# Swaps in a nanobody against Streptomyces ribosomal protein L7/L12

The binder covers a surface of Streptomyces ribosomal protein L7/L12 made up of a leucine-rich helical patch, a neighbouring strand, and loops near both ends of the chain. It is a 117-residue nanobody that uses its three CDR loops and part of its framework.

Target sequence: MAEPVTYAVLICDDEPYAALLTQVGGRSLDVVRVVRRLTGLSLSYSKLLVSRAPVIVLDGLPRDMAEAAVSDLVAAGAEAEVRAGSWTGLPASGDSLG

Starting binder: EVQLVESGGGLVQTGGSLRLSCTASGSPVRYLTMGWYRQVPGTQYELVAGINILGYTRYEDSVKGRFTISRDNAKNTLYLQMNSLKPEDTGMYYCAGYDIARLEWSWGQGTQVTVSS

Computed backbone of the complex, before any changes:
Amino acid sequence: MAEPVTYAVLICDDEPYAALLTQVGGRSLDVVRVVRRLTGLSLSYSKLLVSRAPVIVLDGLPRDMAEAAVSDLVAAGAEAEVRAGSWTGLPASGDSLG
Amino acid sequence: EVQLVESGGGLVQTGGSLRLSCTASGSPVRYLTMGWYRQVPGTQYELVAGINILGYTRYEDSVKGRFTISRDNAKNTLYLQMNSLKPEDTGMYYCAGYDIARLEWSWGQGTQVTVSS
């Protein structure tokens, strides 16, 4: 079955999920290629992102898209997991901001 | 290092509109997960709207249908279009961004929005 169209991806009332890259593994170039494809970042930014593992590669996803991203990362030789419940890098509500 | 500068706040009557701007330097906005937060003095900050690097958006329930987050990659600017403003929307509005490749958070200094009855 084809992936949902762009409209369905851009409107999400469900709890968001993230793809967390926990370890790069021994095939780092393959992992970088997957990250570049998944994120649309440049090669240099994708290499930098991968070098920061453990790192959230994508956030704000429907669950099935997060699972697919993790599957792609694992197939490239990485360790990765689906994580629920937050936007990457944006703090939750809190008492102070810097 | 990413720097964020907000503008566009002001005093507006109930039912009015404002557009907030957040101009970034140090990174393209398309590489940032970004959001708008607001705070009424003496309260916690709350996320009003967010947009990730793929363009997924999320809104606090109280602003859905009235506020629209967007970005203009050519101007390196994040926007919040605020329509049908209510007095409860009054507060200091902050732009926030996360550079996923550098693992760095940045916050602006805020722009005041005051909605009179």

Every structure, gain, loss and tie described here is computed rather than measured. Numbering is sequential along each chain and follows no antibody scheme. Each mutant is built on, and compared with, the best design so far, called the incumbent.

## p.Tyr31Asn + p.Trp105Phe

With p.Tyr31Asn + p.Trp105Phe, the binder is predicted to rank alongside the starting design. In CDR1, Asn31 still rests on target Leu41 and Tyr45 but lacks the tyrosine's hydrogen bond to the target's Ser42 backbone. In CDR3, Phe105 covers target Gly89 as tryptophan does. The smaller side chains seem adequate, but neither is kept.

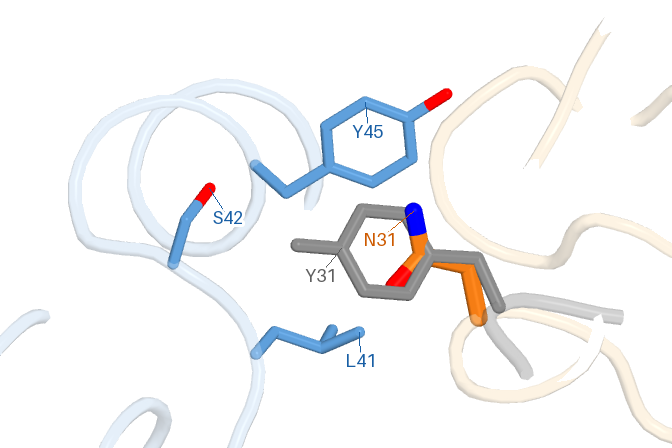
Binder swap p.Tyr31Asn, with the old side chain gray, the new one orange, and target Leu41, Ser42 and Tyr45 blue. The close-ups each come from a single predicted structure, whose polar contacts are dashed; some don't hold up in repeat predictions, and the text doesn't count them.

## p.Thr57Ile

If p.Thr57Ile goes ahead, the incumbent is expected to be matched as a binder. Thr57 in CDR2 only grazes target Leu10 and Trp87, whereas Ile57 forms backbone-to-backbone hydrogen bonds with target Leu10 and Cys12. The added contacts bring no evident benefit, and the starting design stays.

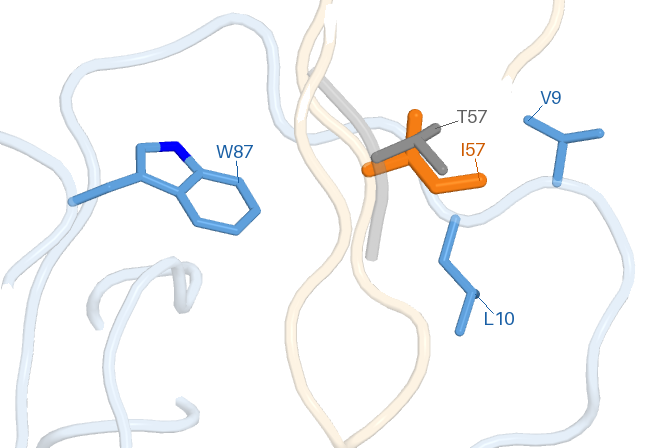
Binder swap p.Thr57Ile beside target Val9, Leu10 and Trp87.

## p.Tyr31Gly + p.Asn52His

The p.Tyr31Gly + p.Asn52His mutant is predicted to bind far worse, and it cannot be placed reliably on the target. Glycine removes the ring that lies on target Leu41 and Tyr45. Histidine replaces a CDR2 asparagine that hydrogen-bonds to the target's Asp59 backbone. Either change could be responsible, and both are dropped.

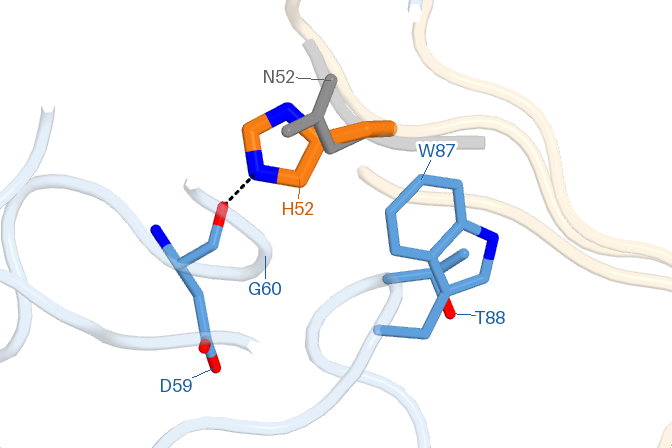
Binder swap p.Asn52His with target Asp59, Gly60, Trp87 and Thr88.

## p.Gly50Thr + p.Ile53Phe

Against the incumbent, p.Gly50Thr + p.Ile53Phe loses on predicted binding. In CDR2, Thr50 settles against target Trp87, while binder Asn52 loses its contact with that ring. Phe53 keeps target Leu41 but trades Thr39 and Leu58 for Leu49. An aromatic ring may fit between helix and strand less well than isoleucine, though the swaps are not tested separately. Neither is kept.

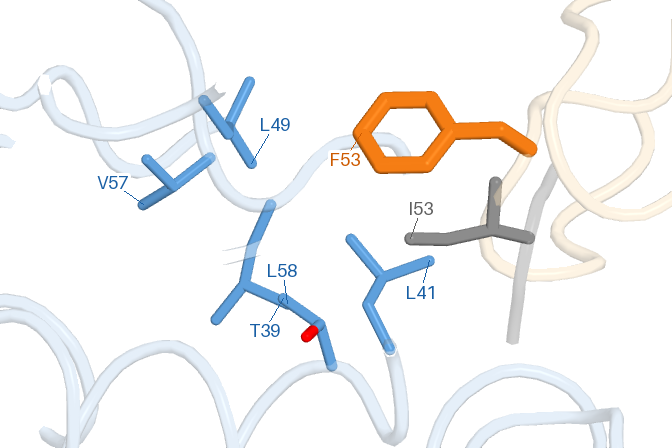
Binder swap p.Ile53Phe among target Thr39, Leu41, Leu49 and Leu58.

## p.Tyr31Asn + p.Thr33Asn + p.Ile100Val

Together, p.Tyr31Asn + p.Thr33Asn + p.Ile100Val push predicted binding upward. Where Thr33 in CDR1 leans on target Leu90, Asn33 lies against target Thr88 and hydrogen-bonds to its backbone. Asn31 retains target Leu41 and Tyr45, and the shorter Val100 in CDR3 only brushes target Leu41 and Leu49. An amide suits exposed loop backbone, which may explain the gain, but no swap is isolated. All three enter the new incumbent.

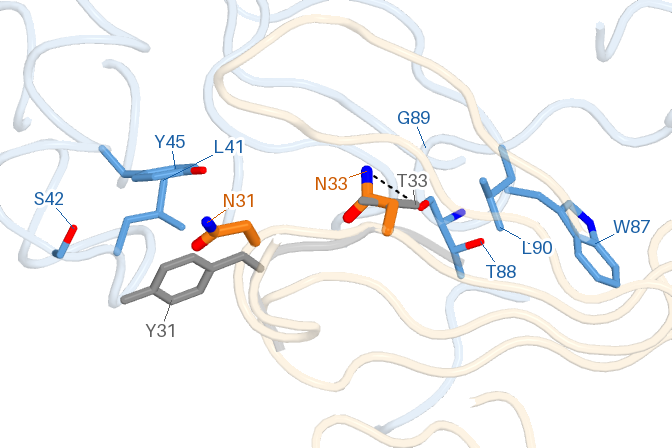
Binder swaps p.Tyr31Asn + p.Thr33Asn with target Leu41, Tyr45, Thr88 and Leu90.

## p.Tyr98Leu

If p.Tyr98Leu is engineered into this binder, the target is expected to find it a tighter partner. Tyr98 in CDR3 skims target Gly89 and Leu90, and Leu98 skims only Gly89. Elsewhere, binder Gln44, Tyr45 and Tyr56 gain contact with target Gly94, Leu97 and Leu10, respectively, so the benefit may be indirect. Leu98 is carried forward.

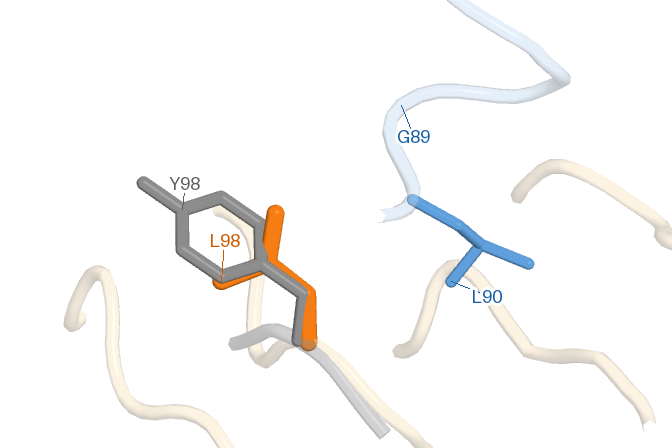
Binder swap p.Tyr98Leu beside target Gly89 and Leu90.

## p.Ile53Leu + p.Ala101Gly

With p.Ile53Leu + p.Ala101Gly, the binder is predicted to rank below the incumbent. Leu53 holds target Leu41 but lets go of Thr39 and Leu58. In CDR3, Gly101 keeps the backbone hydrogen bond to target Arg52 but lacks the methyl group that meets target Tyr45, Leu48 and Leu49. Both swaps thin the nonpolar packing, a plausible cause, and both are discarded.

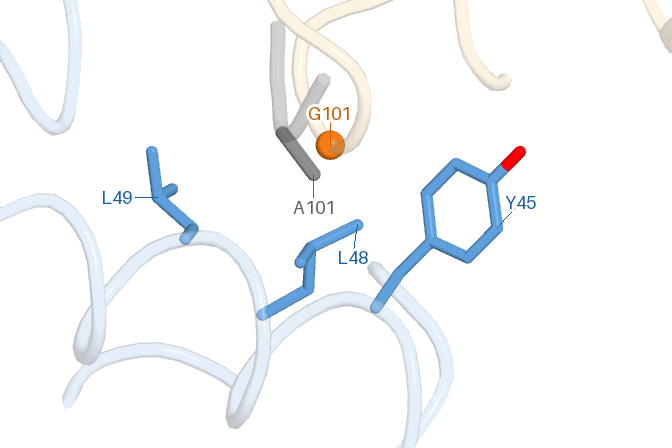
Binder swap p.Ala101Gly facing target Tyr45, Leu48 and Leu49.

## p.Leu54Ala + p.Ala101Met

If p.Leu54Ala + p.Ala101Met goes ahead, the incumbent is expected to remain the better binder by far. No dependable model of the complex emerges. Alanine shortens a CDR2 side chain that rests on target Thr39 and Leu58, while methionine may crowd the helical patch where binder Ala101 fits.

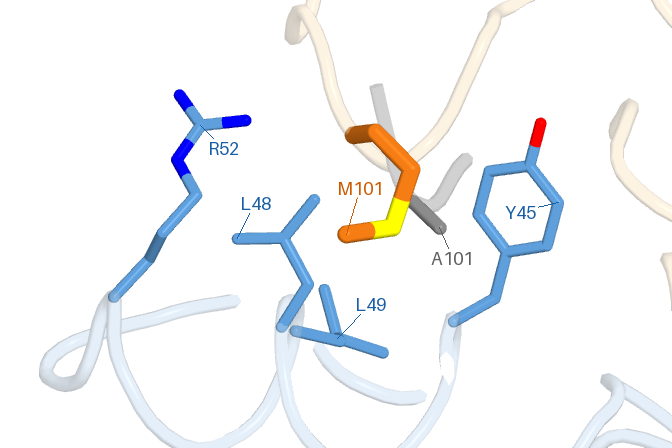
Binder swap p.Ala101Met with target Tyr45, Leu48, Leu49 and Arg52.

## p.Asn33Asp

The p.Asn33Asp mutant is predicted to bind worse. Asn33 hydrogen-bonds to the target's Thr88 backbone, whereas Asp33 makes no lasting contact. The two are similar in size, but aspartate is charged and its side chain cannot donate a hydrogen bond, which probably suits this loop poorly. Asn33 stays.

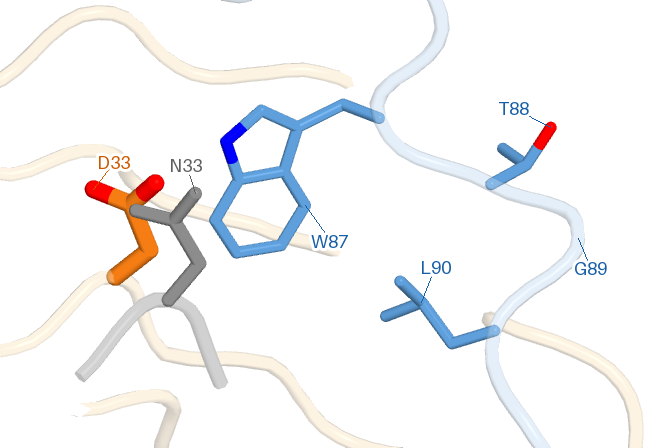
Binder swap p.Asn33Asp beside target Trp87, Thr88, Gly89 and Leu90.

## p.Ser27Met + p.Tyr56Phe + p.Arg102Lys

Against the incumbent, p.Ser27Met + p.Tyr56Phe + p.Arg102Lys loses heavily on predicted binding. Met27 in CDR1 presses on target Tyr45, which serine hardly reaches, and Phe56 in CDR2 adds target Met65 to Leu10, Leu61 and Pro62. Lys102 in CDR3 gives up arginine's hydrogen bond and packing with target Tyr45, contacting Leu48 and Arg52 instead. Binder Asn31 also loses that tyrosine. Disruption around it may outweigh the new packing, though no single swap can be blamed. None is kept.

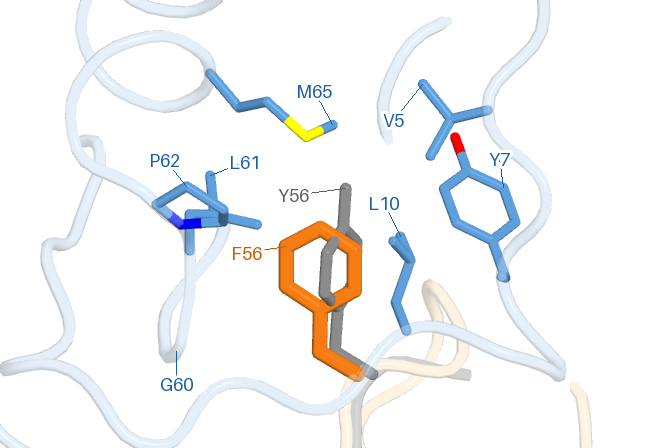
Binder swap p.Tyr56Phe among target Leu10, Leu61, Pro62 and Met65.

## p.Asn31Tyr + p.Leu32Met + p.Asn33Asp

In combination, p.Asn31Tyr + p.Leu32Met + p.Asn33Asp push predicted binding downward. Tyr31 recovers its hydrogen bond to the target's Ser42 backbone, and Met32, like leucine, has no stable partner on the target. Asp33 touches target Thr88 without asparagine's hydrogen bond. Since aspartate is unfavorable alone, it is the likeliest cause. The incumbent stands.

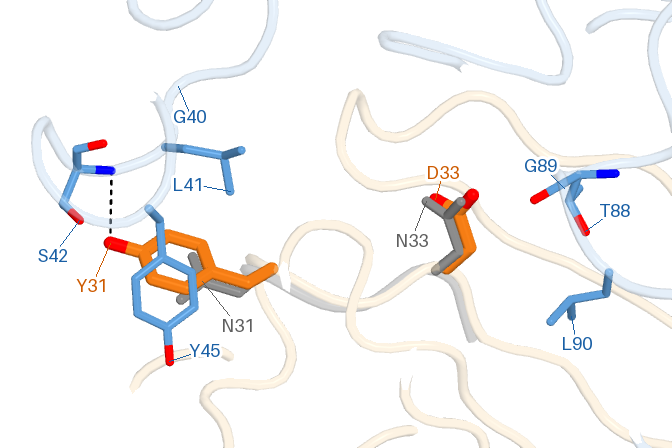
Binder swaps p.Asn31Tyr + p.Asn33Asp with target Leu41, Ser42, Tyr45 and Thr88.

## p.Thr57Ile + p.Arg58Lys + p.Ala101Phe

If p.Thr57Ile + p.Arg58Lys + p.Ala101Phe is built in, the target is expected to find the binder a far looser partner. The mutant's placement is too uncertain to read contacts from. In the incumbent, Arg58 of CDR2 hydrogen-bonds to the backbone of target Cys12 and Asp14 and lies against Pro16 and Trp87. Lysine may not reproduce that network, and Phe101 may be too bulky for the helical patch. The mutant is set aside.

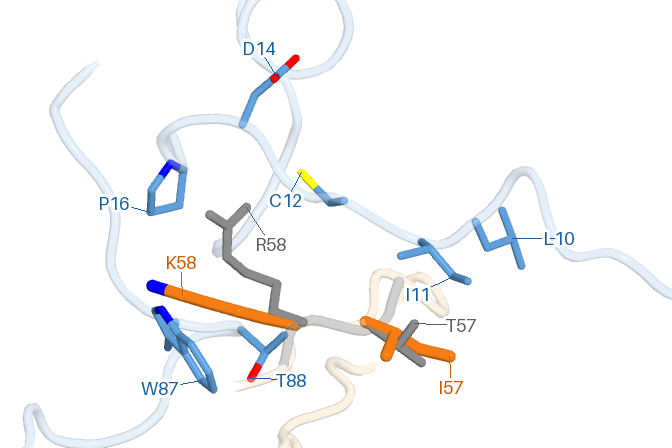
Binder swaps p.Arg58Lys + p.Thr57Ile, laid onto the earlier design's pose, with target Leu10, Cys12, Asp14, Pro16 and Trp87.

## p.Asn33Ser + p.Gly35Tyr + p.Val100Ala

With p.Asn33Ser + p.Gly35Tyr + p.Val100Ala, the binder is predicted to rank far below the incumbent. Ser33 loses the hydrogen bond to target Thr88, and Ala100 loses valine's hold on target Leu41. Tyr35 in CDR1 lies on target Trp87 and Leu90, where glycine makes little contact. The ring may fail to offset those losses or may itself disturb the fit. All three are dropped.

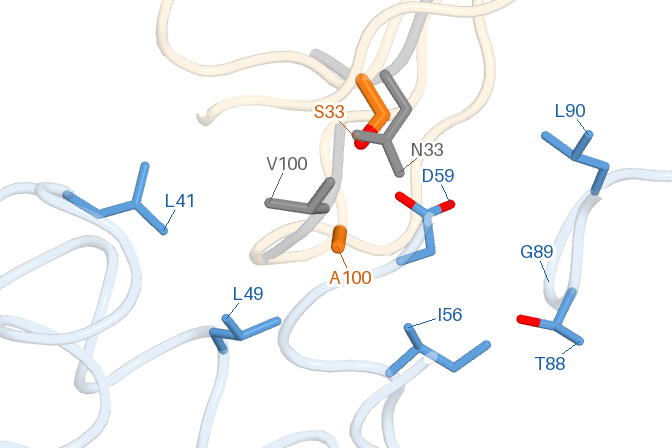
Binder swaps p.Asn33Ser + p.Val100Ala with target Leu41, Leu49, Asp59 and Thr88.

## p.Asn52Gln + p.Arg58Val

If p.Asn52Gln + p.Arg58Val goes ahead, the incumbent is expected to stay much the better binder. The mutant has no trustworthy bound arrangement. Glutamine's extra length may misplace the amide that bonds to the target's Asp59 backbone, and valine cannot supply arginine's side-chain hydrogen bonds to target Cys12 and Asp14.

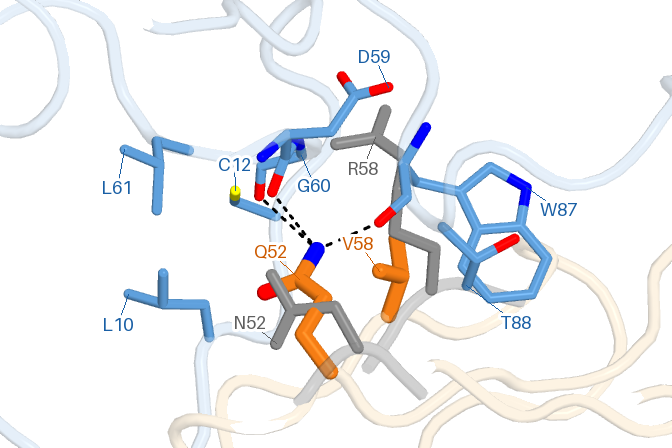
Binder swaps p.Arg58Val + p.Asn52Gln with target Cys12, Asp59, Trp87 and Thr88.

## p.Ala101Pro + p.Trp105Phe

The p.Ala101Pro + p.Trp105Phe mutant is predicted to bind better. Pro101 keeps target Tyr45 and the backbone hydrogen bond to target Arg52, exchanging Leu48 and Leu49 for Leu41. Phe105 stays on target Leu90 but shifts from Gly89 and Pro91 to Leu97 and Gly98. Proline may stiffen CDR3, and the smaller aromatic ring may accommodate the target's tail. Their contributions are not separated, and both join the incumbent.

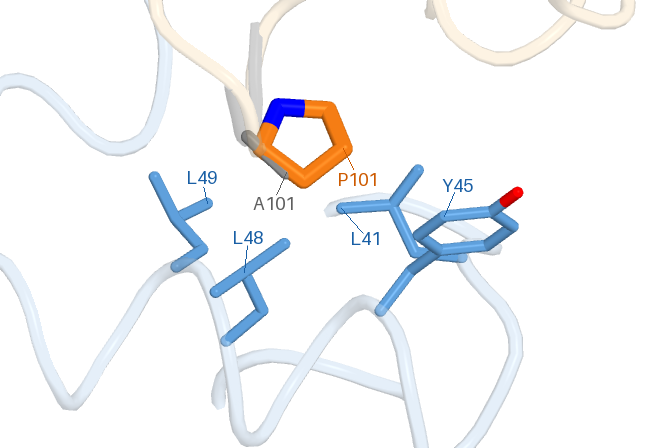
Binder swap p.Ala101Pro facing target Leu41, Tyr45, Leu48 and Leu49.

## p.Asn33Gly + p.Ile51Thr

Against the incumbent, p.Asn33Gly + p.Ile51Thr loses on predicted binding by a wide margin. Asn33 sits against target Thr88 and Gly89, whereas glycine only skirts that loop. Binder position 51 in CDR2 hardly meets the target with either residue, so threonine might act by weakening the nanobody's own packing. Neither swap is retained.

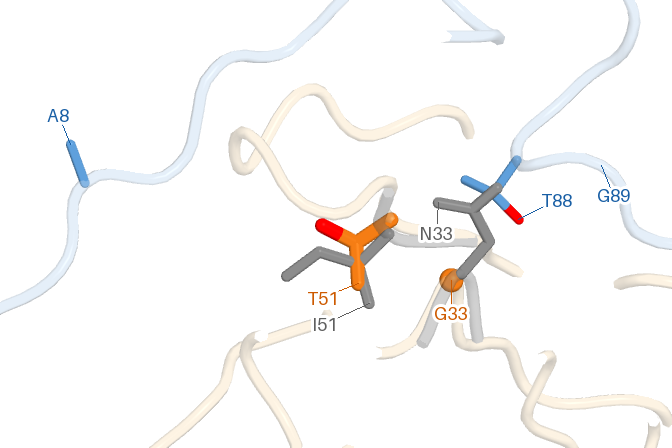
Binder swaps p.Asn33Gly + p.Ile51Thr with target Ala8, Thr88 and Gly89.

## p.Thr57Ile + p.Leu98Tyr

Together, p.Thr57Ile + p.Leu98Tyr push predicted binding upward. Ile57 keeps the backbone pairing that threonine now has with target Leu10 and Cys12, and adds nonpolar contact with target Ile11. The restored Tyr98, like leucine, only grazes target Gly89 and Leu90. The Ile11 contact is a plausible cause, but on earlier backgrounds Ile57 alone ties and leucine beats tyrosine at 98, so context seems to matter. Both swaps are kept.

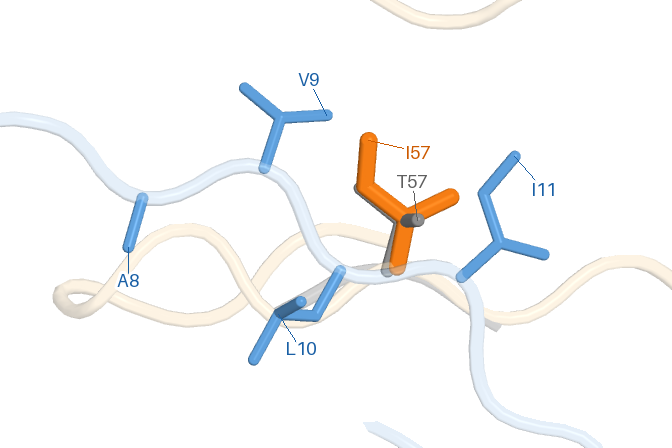
Binder swap p.Thr57Ile beside target Ala8, Val9, Leu10 and Ile11.

## The resulting design

This last incumbent is the best overall and is predicted to bind far better than the start. It carries p.Tyr31Asn + p.Thr33Asn + p.Thr57Ile + p.Ile100Val + p.Ala101Pro + p.Trp105Phe.

Final binder: EVQLVESGGGLVQTGGSLRLSCTASGSPVRNLNMGWYRQVPGTQYELVAGINILGYIRYEDSVKGRFTISRDNAKNTLYLQMNSLKPEDTGMYYCAGYDVPRLEFSWGQGTQVTVSS

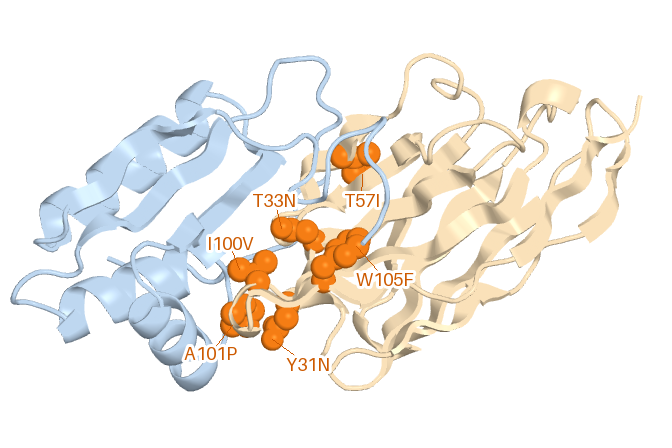
The whole final complex, with the target pale blue, the binder pale orange, and side chains that differ from the start as orange spheres.

## What this target wants from a binder

Over the target's helical patch and adjoining strand, the predictions favor aliphatic side chains of closely matched shape: binder Ile53 and Leu54 on target Thr39 and Leu58, binder Val100 on target Leu49, and binder Pro101 on target Leu41 and Tyr45. Binder Arg102 hydrogen-bonds to that tyrosine, while position 31 appears to accept asparagine or tyrosine.

Along the target's exposed backbone, they favor hydrogen-bond donors: binder Asn33 by the loop around target Gly89, Asn52 at target Asp59, and Arg58 at target Asp14, Gly60 and Trp87. Binder Tyr56 and Ile57 line the target's Leu10 to Cys12 stretch, and the binder's aromatic Tyr37, Tyr45, Phe105 and Trp107 gather around target Leu97.

The clearest swap to avoid is aspartate at binder position 33. Mutants that shrink position 33 or 54, replace Asn52, Ile53 or Arg58, or put glycine or a bulky residue at 101 also lose predicted binding, though that evidence comes from combined swaps.